# Reshaping a nanobody against a bacterial Ig-like domain-containing protein

We begin with a 123-residue nanobody that lays its CDR3 loop along the strands of its target, an Ig-like domain-containing protein from Eubacteriales. CDR1, CDR2 and a little framework cover a neighbouring patch. Everything we say about structure and binding comes from computed predictions, not from measurements.

Here is the target: MKEYVSVTAKFDEDGSLLPLVINWDDGRKYKIDKITDIRFASSLKSGGVGVRYTCQIMNHTRYLYLESNRWFVEK

And here is the starting nanobody: EVQLVESGGGLVQPGGSLTLSCAASGFVESADISAWYRQAPGKKRELVAYINKDGNAYYMDSVKGRFTISRDNAKNSVYLQMNSLRAEDTAVYYCAKLSVVRSSSGPKLRIYWGQGTLVTVSS

A model of the two together, with the target as the first chain:
Amino acid sequence: MKEYVSVTAKFDEDGSLLPLVINWDDGRKYKIDKITDIRFASSLKSGGVGVRYTCQIMNHTRYLYLESNRWFVEK
Amino acid sequence: EVQLVESGGGLVQPGGSLTLSCAASGFVESADISAWYRQAPGKKRELVAYINKDGNAYYMDSVKGRFTISRDNAKNSVYLQMNSLRAEDTAVYYCAKLSVVRSSSGPKLRIYWGQGTLVTVSS
Repeated sequence: MKEYVSVTAKFDEDGSLLPLVINWDDGRKYKIDKITDIRFASSLKSGGVGVRYTCQIMNHTRYLYLESNRWFVEK
Repeated sequence: EVQLVESGGGLVQPGGSLTLSCAASGFVESADISAWYRQAPGKKRELVAYINKDGNAYYMDSVKGRFTISRDNAKNSVYLQMNSLRAEDTAVYYCAKLSVVRSSSGPKLRIYWGQGTLVTVSS
């Protein structure tokens, strides 16, 4: 189940997109300590190219998804 | 550095056809994803279609059956054939190429964008 989130991200000088902070509606902010993997989804529905970032957040592995300019996590 | 250059936009009547082309201005290794996006006035940029390394293509619902994405690896080019055009297809169309690149701090998603080509569907 998708849970849409706000993400602070940057484009660096070589044009790469790097997510930095996951922001929740209640004001919580989770800094992404490291990206360890990036994968494309092979069977996207309408709305965009699906990208999965494998993130390290406070000693935990979490998946962050980007699809159609919207960021989401799995519940 | 490398830029994507779109061409083939223009004014066309409803029901008409256009072929958009996208080429890189310099060396680009094979992208994981080559895509077309569009942005109509007052709207957010939206994905129209993409093609992956394996040649599998995906389309947004409103263009499925009317638009065809293809590529020519020898020319490092990607194309969008647009048929049965409607007024709602009026937008600036952008080519994009997406690649996962490695760095000392881990993998990154690199995105190349074109400057866009205008498609106007009007009588």

We number each chain sequentially, without an antibody scheme. The binder's D32, I33, L98 and V100 gather around target F40, while its L47 and Y50 cover target V49. Binder L109 rests against target F40, V51 and Y53 and shares a backbone hydrogen bond with target L17. On either side of it, K108 and R110 form salt bridges with target D12 and D14, respectively.

Each step makes replacements in the best binder so far, which we call the incumbent.

## 1. L98D and R110K

Relative to the starting design, L98D with R110K is predicted to bind far worse. The aspartate still meets target F40, but sets a charge against an aromatic ring. The lysine stays beside target D14 without arginine's salt bridge or hydrogen bond. Either change could be costly, and we keep neither.

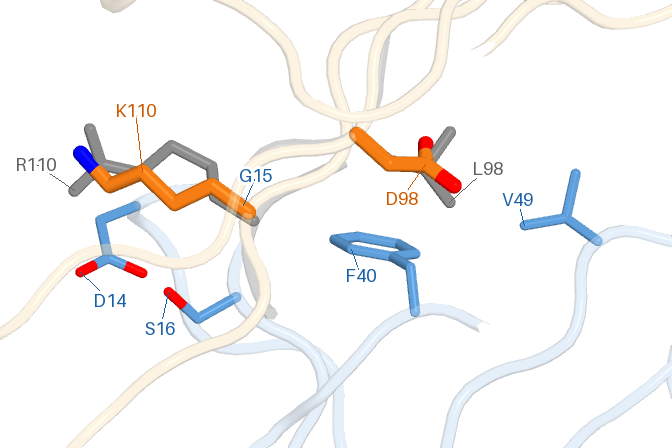
L98D and R110K near target D14, G15, S16, F40 and V49, with old side chains gray, new ones orange and target residues blue. Here and below, any dashes link polar atoms that lie close in one sampled model; the text counts only contacts that most of the models share.

## 2. S105I, L109Y and R110K

Given S105I, L109Y and R110K, we expect greatly diminished binding. The nanobody cannot be placed reliably, so there are no new contacts to read. Tyrosine may be too bulky for leucine's place against target V51 and Y53, but we cannot single it out. The starting design stays.

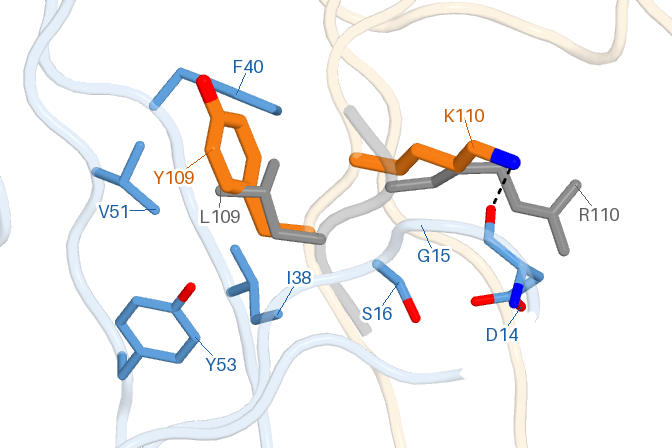
L109Y and R110K with target D14, S16, I38, F40, V51 and Y53.

## 3. L98Y and R110Y

The variant with L98Y and R110Y is predicted to be affinity-enhancing. Binder Y98 keeps target F40 and also reaches V49. Binder Y110 hydrogen-bonds to target D14 and lies along D14, G15 and S16. The salt bridges to target D12 and D14 go, while binder R102 gains one with target D37. Broader coverage by the rings plausibly outweighs the losses, and both tyrosines carry forward.

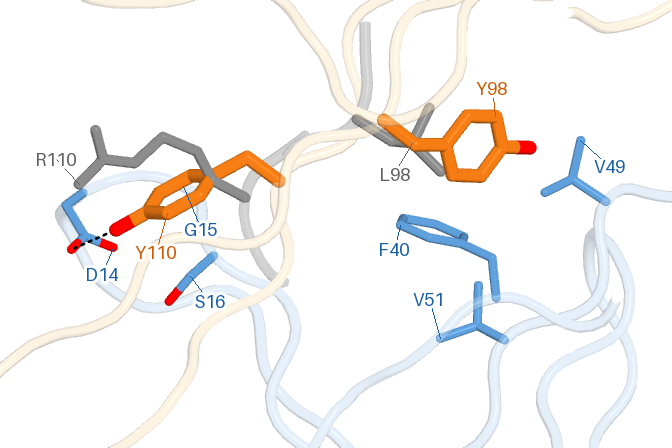
L98Y and R110Y with target D14, G15, S16, F40, V49 and V51.

## 4. I33F, Y98W and R102N

Benchmarked against the incumbent, the I33F, Y98W and R102N variant ranks lower for predicted binding. Binder F33 keeps isoleucine's partners, and W98 extends to target V51 and L66. However, neutral N102 gives up the salt bridge to target D37, and binder Y50 loses a hydrogen bond to the backbone of target S42. The added hydrophobic contact apparently fails to compensate, so the incumbent stands.

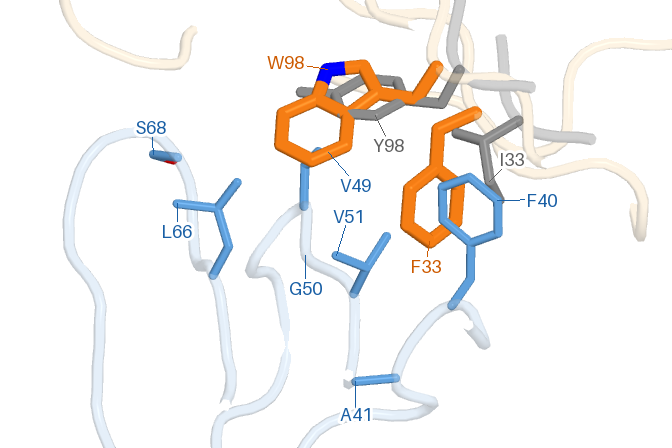
I33F and Y98W with target F40, V49, V51 and L66.

## 5. A31D and N52E

Relative to the incumbent, A31D with N52E is predicted to bind better. Neither old residue held a steady contact. Now D31 in CDR1 leans on target F40, as its neighbour D32 recedes, and E52 in CDR2 hydrogen-bonds to target S42. Longer reach may help at both positions, and a carboxylate is a good hydrogen-bond acceptor. We adopt the pair.

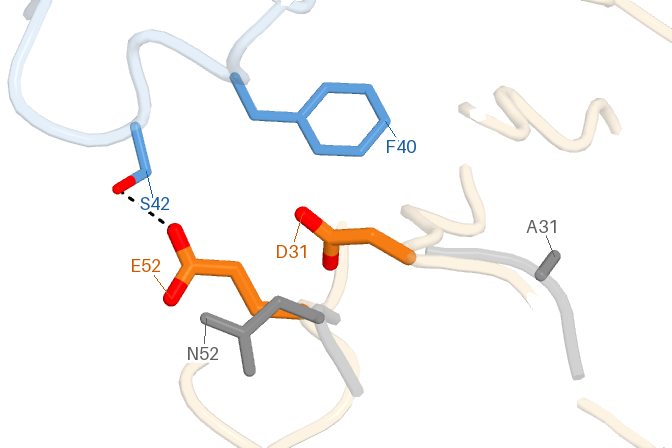
A31D and N52E with target F40 and S42.

## 6. D32Y, N56I and S105G

Given D32Y, N56I and S105G, we expect essentially unaltered binding. Binder position 32 only grazes target F40 with either side chain, and positions 56 and 105 make no lasting contact before or after. These replacements seem too peripheral to matter, and the incumbent stays.

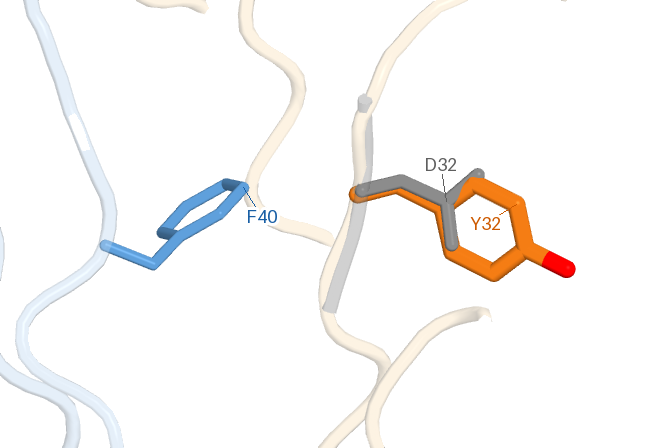
D32Y beside target F40.

## 7. V100I and K108R

The variant with V100I and K108R, both in CDR3, is modelled as roughly affinity-preserving. Isoleucine adds target R39 to valine's partners, I38 and F40. The incumbent's K108 pairs with target D14, whereas arginine pairs with D12. Meanwhile, binder Y50 and E52 lose their hydrogen bonds to target S42. Gains and losses may cancel, and we take neither replacement.

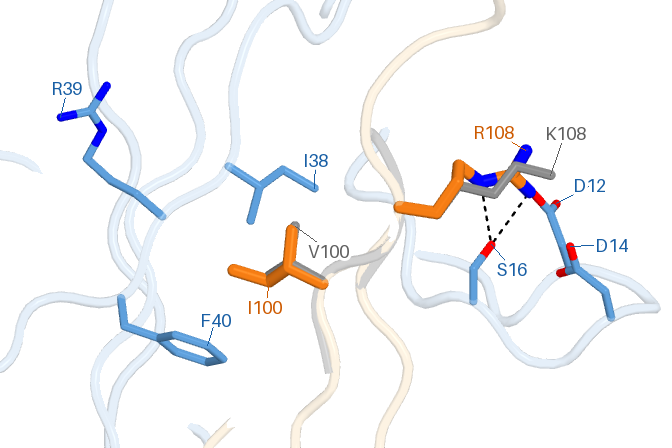
V100I and K108R with target D12, D14, S16, I38, R39 and F40.

## 8. Y98G and Y110W

Set against the incumbent, the Y98G and Y110W variant ranks lower for computed binding. Tryptophan covers the same target stretch, D14 to S16, and hydrogen-bonds to the backbone of D14. Glycine, having no side chain, loses target V49 and scarcely reaches F40. Uncovering that hydrophobic patch is the likelier cause, though it is not isolated. Both tyrosines remain.

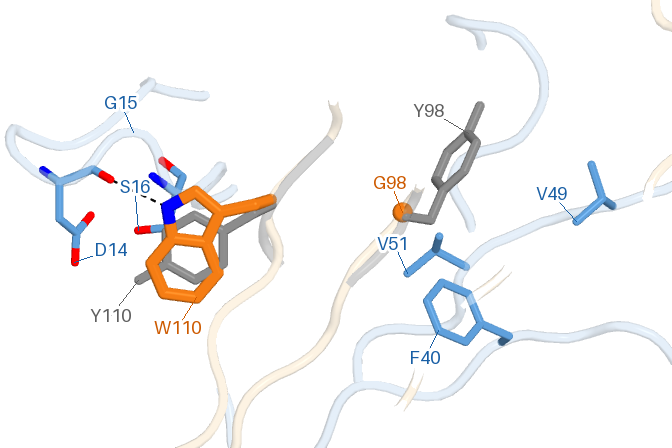
Y98G and Y110W with target D14, G15, S16, F40 and V49.

## 9. K108R and Y110K

Compared with the incumbent, K108R with Y110K is predicted to bind worse. Here the arginine lies against target S16 and L18 with no salt bridge. The new lysine follows target D14 to S16 and hydrogen-bonds to the backbone, but forms no salt bridge either. Binder E52 also releases target S42. Extra positive charge near this acidic turn seems insufficient in itself, and we keep the incumbent.

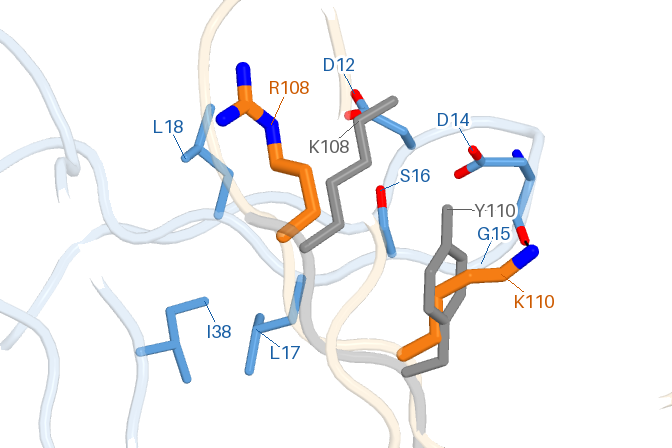
K108R and Y110K with target D12, D14, G15, S16 and L18.

## 10. D32M and K108H

Given D32M and K108H, we expect diminished binding. Methionine, like the aspartate, only brushes target F40, although binder D31 loses its contact there. Histidine, shorter than lysine and mostly uncharged, drops the salt bridge to target D14 and hardly reaches S16. That lost pairing is a plausible contributor. We set both replacements aside.

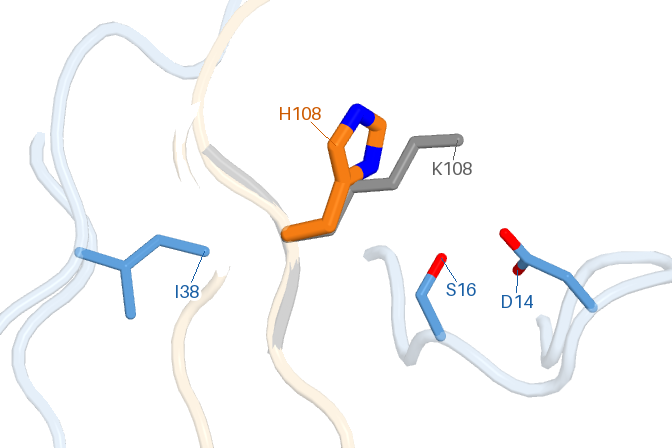
K108H with target D14, S16 and I38.

## 11. D32Y, I33L and K108R

The D32Y, I33L and K108R variant is predicted to be about affinity-preserving. Binder position 32 stays marginal, and leucine covers target F40 and V49 as isoleucine does. Arginine moves the salt bridge from target D14 to D12, and the hydrogen bonds to target S42 disappear, as in step 7. This looks like an even exchange, so the incumbent holds.

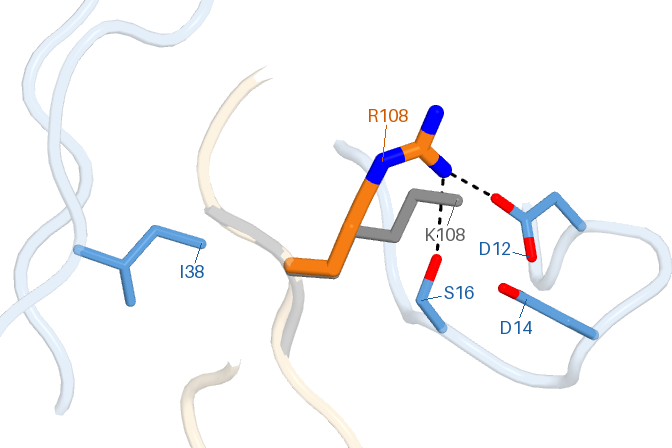
K108R with target D12, D14, S16 and I38.

## 12. K108H, Y110R and I111T

Benchmarked against the incumbent, the K108H, Y110R and I111T variant ranks far lower for predicted binding. Histidine again forfeits the salt bridge to target D14. Arginine supplies its own, but lacks tyrosine's contact with target G15. Binder position 111 makes only glancing contact either way. Further off, binder R102 and L109 release target I38, and binder D31 releases F40, suggesting that the disturbance spreads. Nothing carries forward.

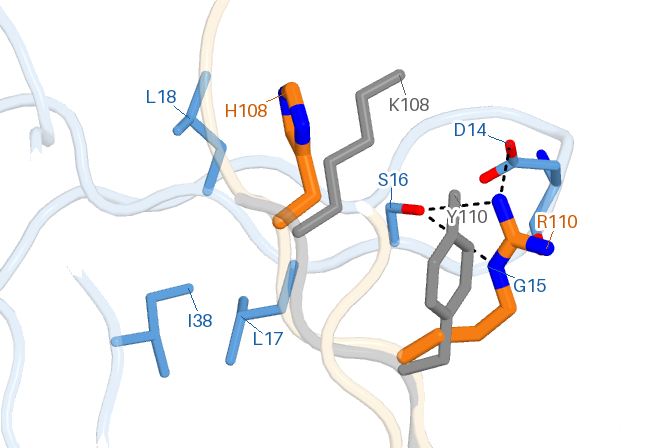
K108H and Y110R with target D14, G15, S16, L18 and I38.

## 13. I33V, P107A and K108R

Relative to the incumbent, I33V with P107A and K108R is predicted to bind about the same. Valine still spans target F40 and V49. Alanine keeps target D37 and I38 but loses T36, while arginine bridges to both target D12 and D14 and hydrogen-bonds to S16. The richer polar network may offset thinner packing. We stay with the incumbent.

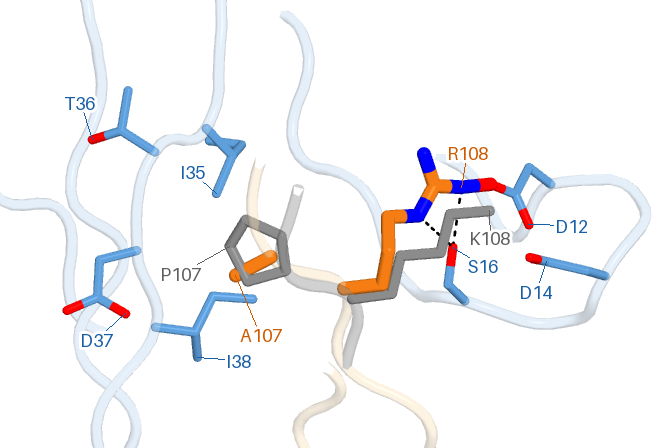
P107A and K108R with target D12, D14, S16, T36, D37 and I38.

## 14. Y50K and V100L

Given Y50K and V100L, we expect binding to be largely unaltered. Lysine in CDR2 retains contact with target V49, presumably through its hydrocarbon stem, though the hydrogen bonds from binder positions 50 and 52 to target S42 vanish. Leucine keeps target I38 and F40 and adds R39, which may compensate. The incumbent is unchanged.

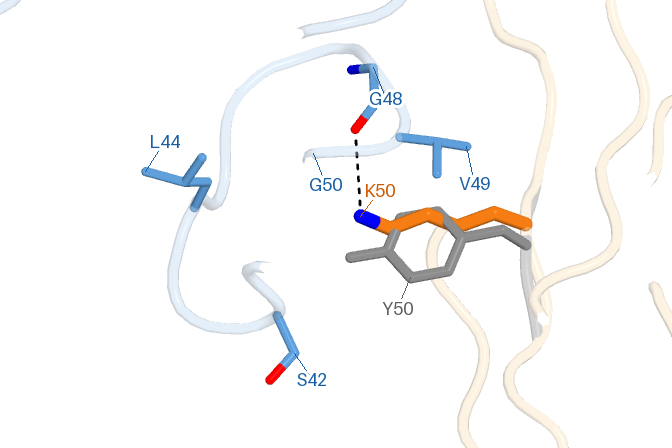
Y50K with target S42, L44, G48, V49 and G50.

## 15. E52T and V100Y

The variant with E52T and V100Y is modelled as strongly affinity-lowering. The short threonine loses glutamate's hydrogen bond to target S42. Tyrosine holds target I38 but leaves F40, and binder D31 and I33 lose target F40 and V49, respectively. Because other steps shed the S42 bond with little net effect, we suspect that the bulky ring shifts the binder. We keep neither replacement.

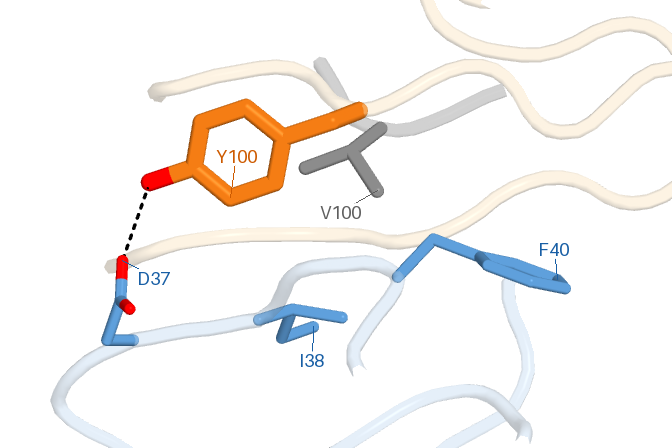
V100Y with target D37, I38 and F40.

## 16. I33L, A57T and Y58A

Set against the incumbent, the I33L, A57T and Y58A variant ranks higher for predicted binding. Leucine keeps target F40 and V49. In CDR2, position 57 has no stable contact either way, and alanine removes tyrosine's faint touch on target S42. Binder P107 regains target I35, but the contacts do not really explain the gain. All three replacements enter the incumbent.

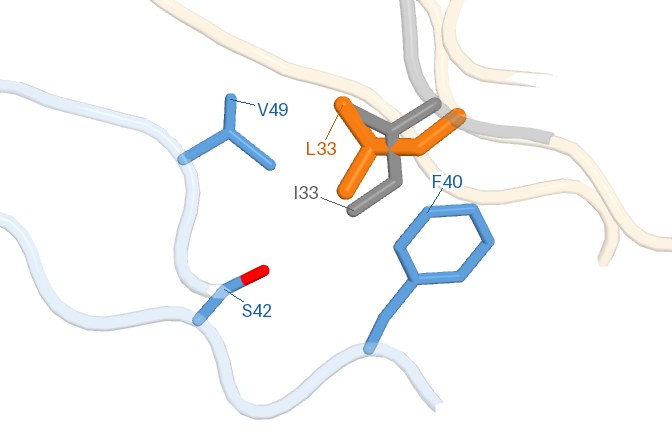
I33L with target F40, S42 and V49.

## 17. Y50L and L109D

Compared with the incumbent, Y50L with L109D is predicted to bind far worse. No trustworthy arrangement of the complex emerges. In the incumbent, Y50 meets target S42 and V49, and L109 nestles among target I38, V51 and Y53. Burying a carboxylate in that site would probably be expensive, though Y50L may contribute. Both are discarded.

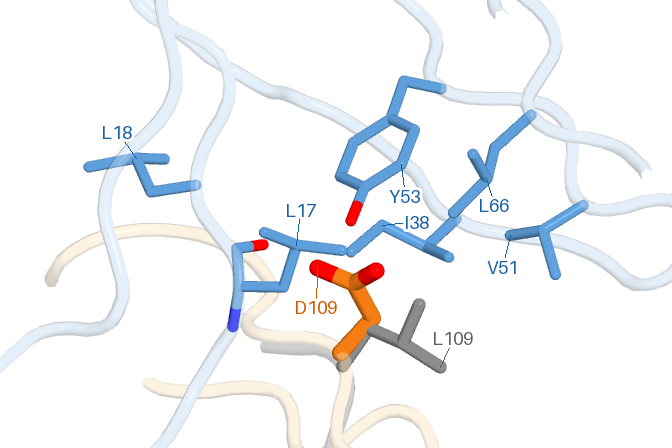
L109D, laid onto the earlier design's pose, with target L17, I38, V51, Y53 and L66.

## 18. D32Y, A58Y and V100I

Given D32Y, A58Y and V100I, we expect much the same binding. Binder Y32 skims target F40, the restored Y58 skims target K45, and I100 again adds target R39. This result cautions us against crediting step 16 to Y58A alone. The incumbent stays.

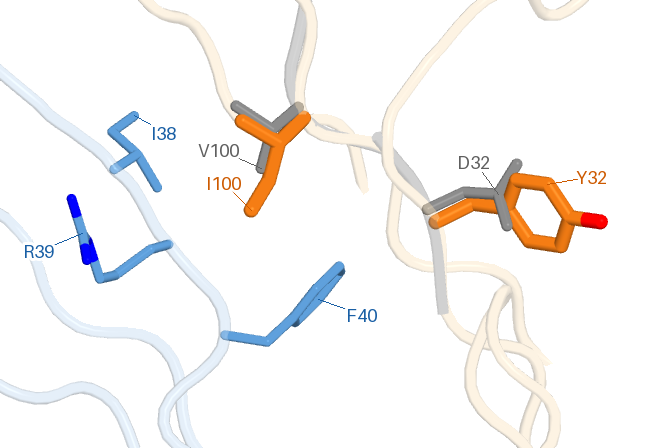
D32Y and V100I with target I38, R39 and F40.

## What this target wants

The best design is the one from step 16. It carries A31D, I33L, N52E, A57T, Y58A, L98Y and R110Y, has a confidently modelled interface, and is predicted to bind far better than the start.

Here is its sequence: EVQLVESGGGLVQPGGSLTLSCAASGFVESDDLSAWYRQAPGKKRELVAYIEKDGNTAYMDSVKGRFTISRDNAKNSVYLQMNSLRAEDTAVYYCAKYSVVRSSSGPKLYIYWGQGTLVTVSS

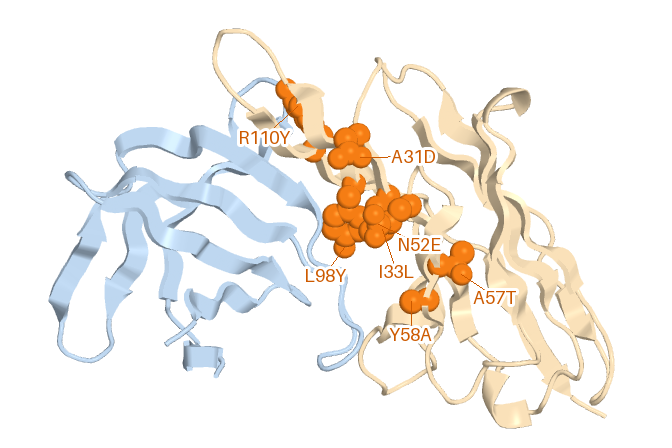
The final complex, with the target pale blue, the binder pale orange and side chains that differ from the start as orange spheres.

Because replacements always come in groups, our lessons about single positions are inferences. The predictions favor hydrophobic cover over target I38, F40 and V49: tyrosine at binder position 98 and aliphatic side chains at 33 and 100, supported by the binder's D31, L47 and Y50. They also favor keeping binder L109, with its side chain against target V51 and Y53 and its backbone paired with target L17.

Along target D12 to S16, they favor tyrosine at binder position 110 and a salt-bridging lysine or arginine at 108. Binder R102 pairs with target D37, and binder P107 lines the same strand. Binder E52 arrives with an improvement, but its hydrogen bond is not a steady feature of the final interface. Positions 32, 56 and 58 of the binder appear tolerant.

Variants fare worse in the predictions when they include aspartate or tyrosine at binder position 109, aspartate or glycine at 98, tyrosine at 100, asparagine at 102, histidine at 108 or lysine at 110. Enlarging 33 and 98 together shows no benefit alongside the loss of R102. Overall, the predictions favor a closely fitted hydrophobic centre, with positive charges placed where they can reach the target's aspartates.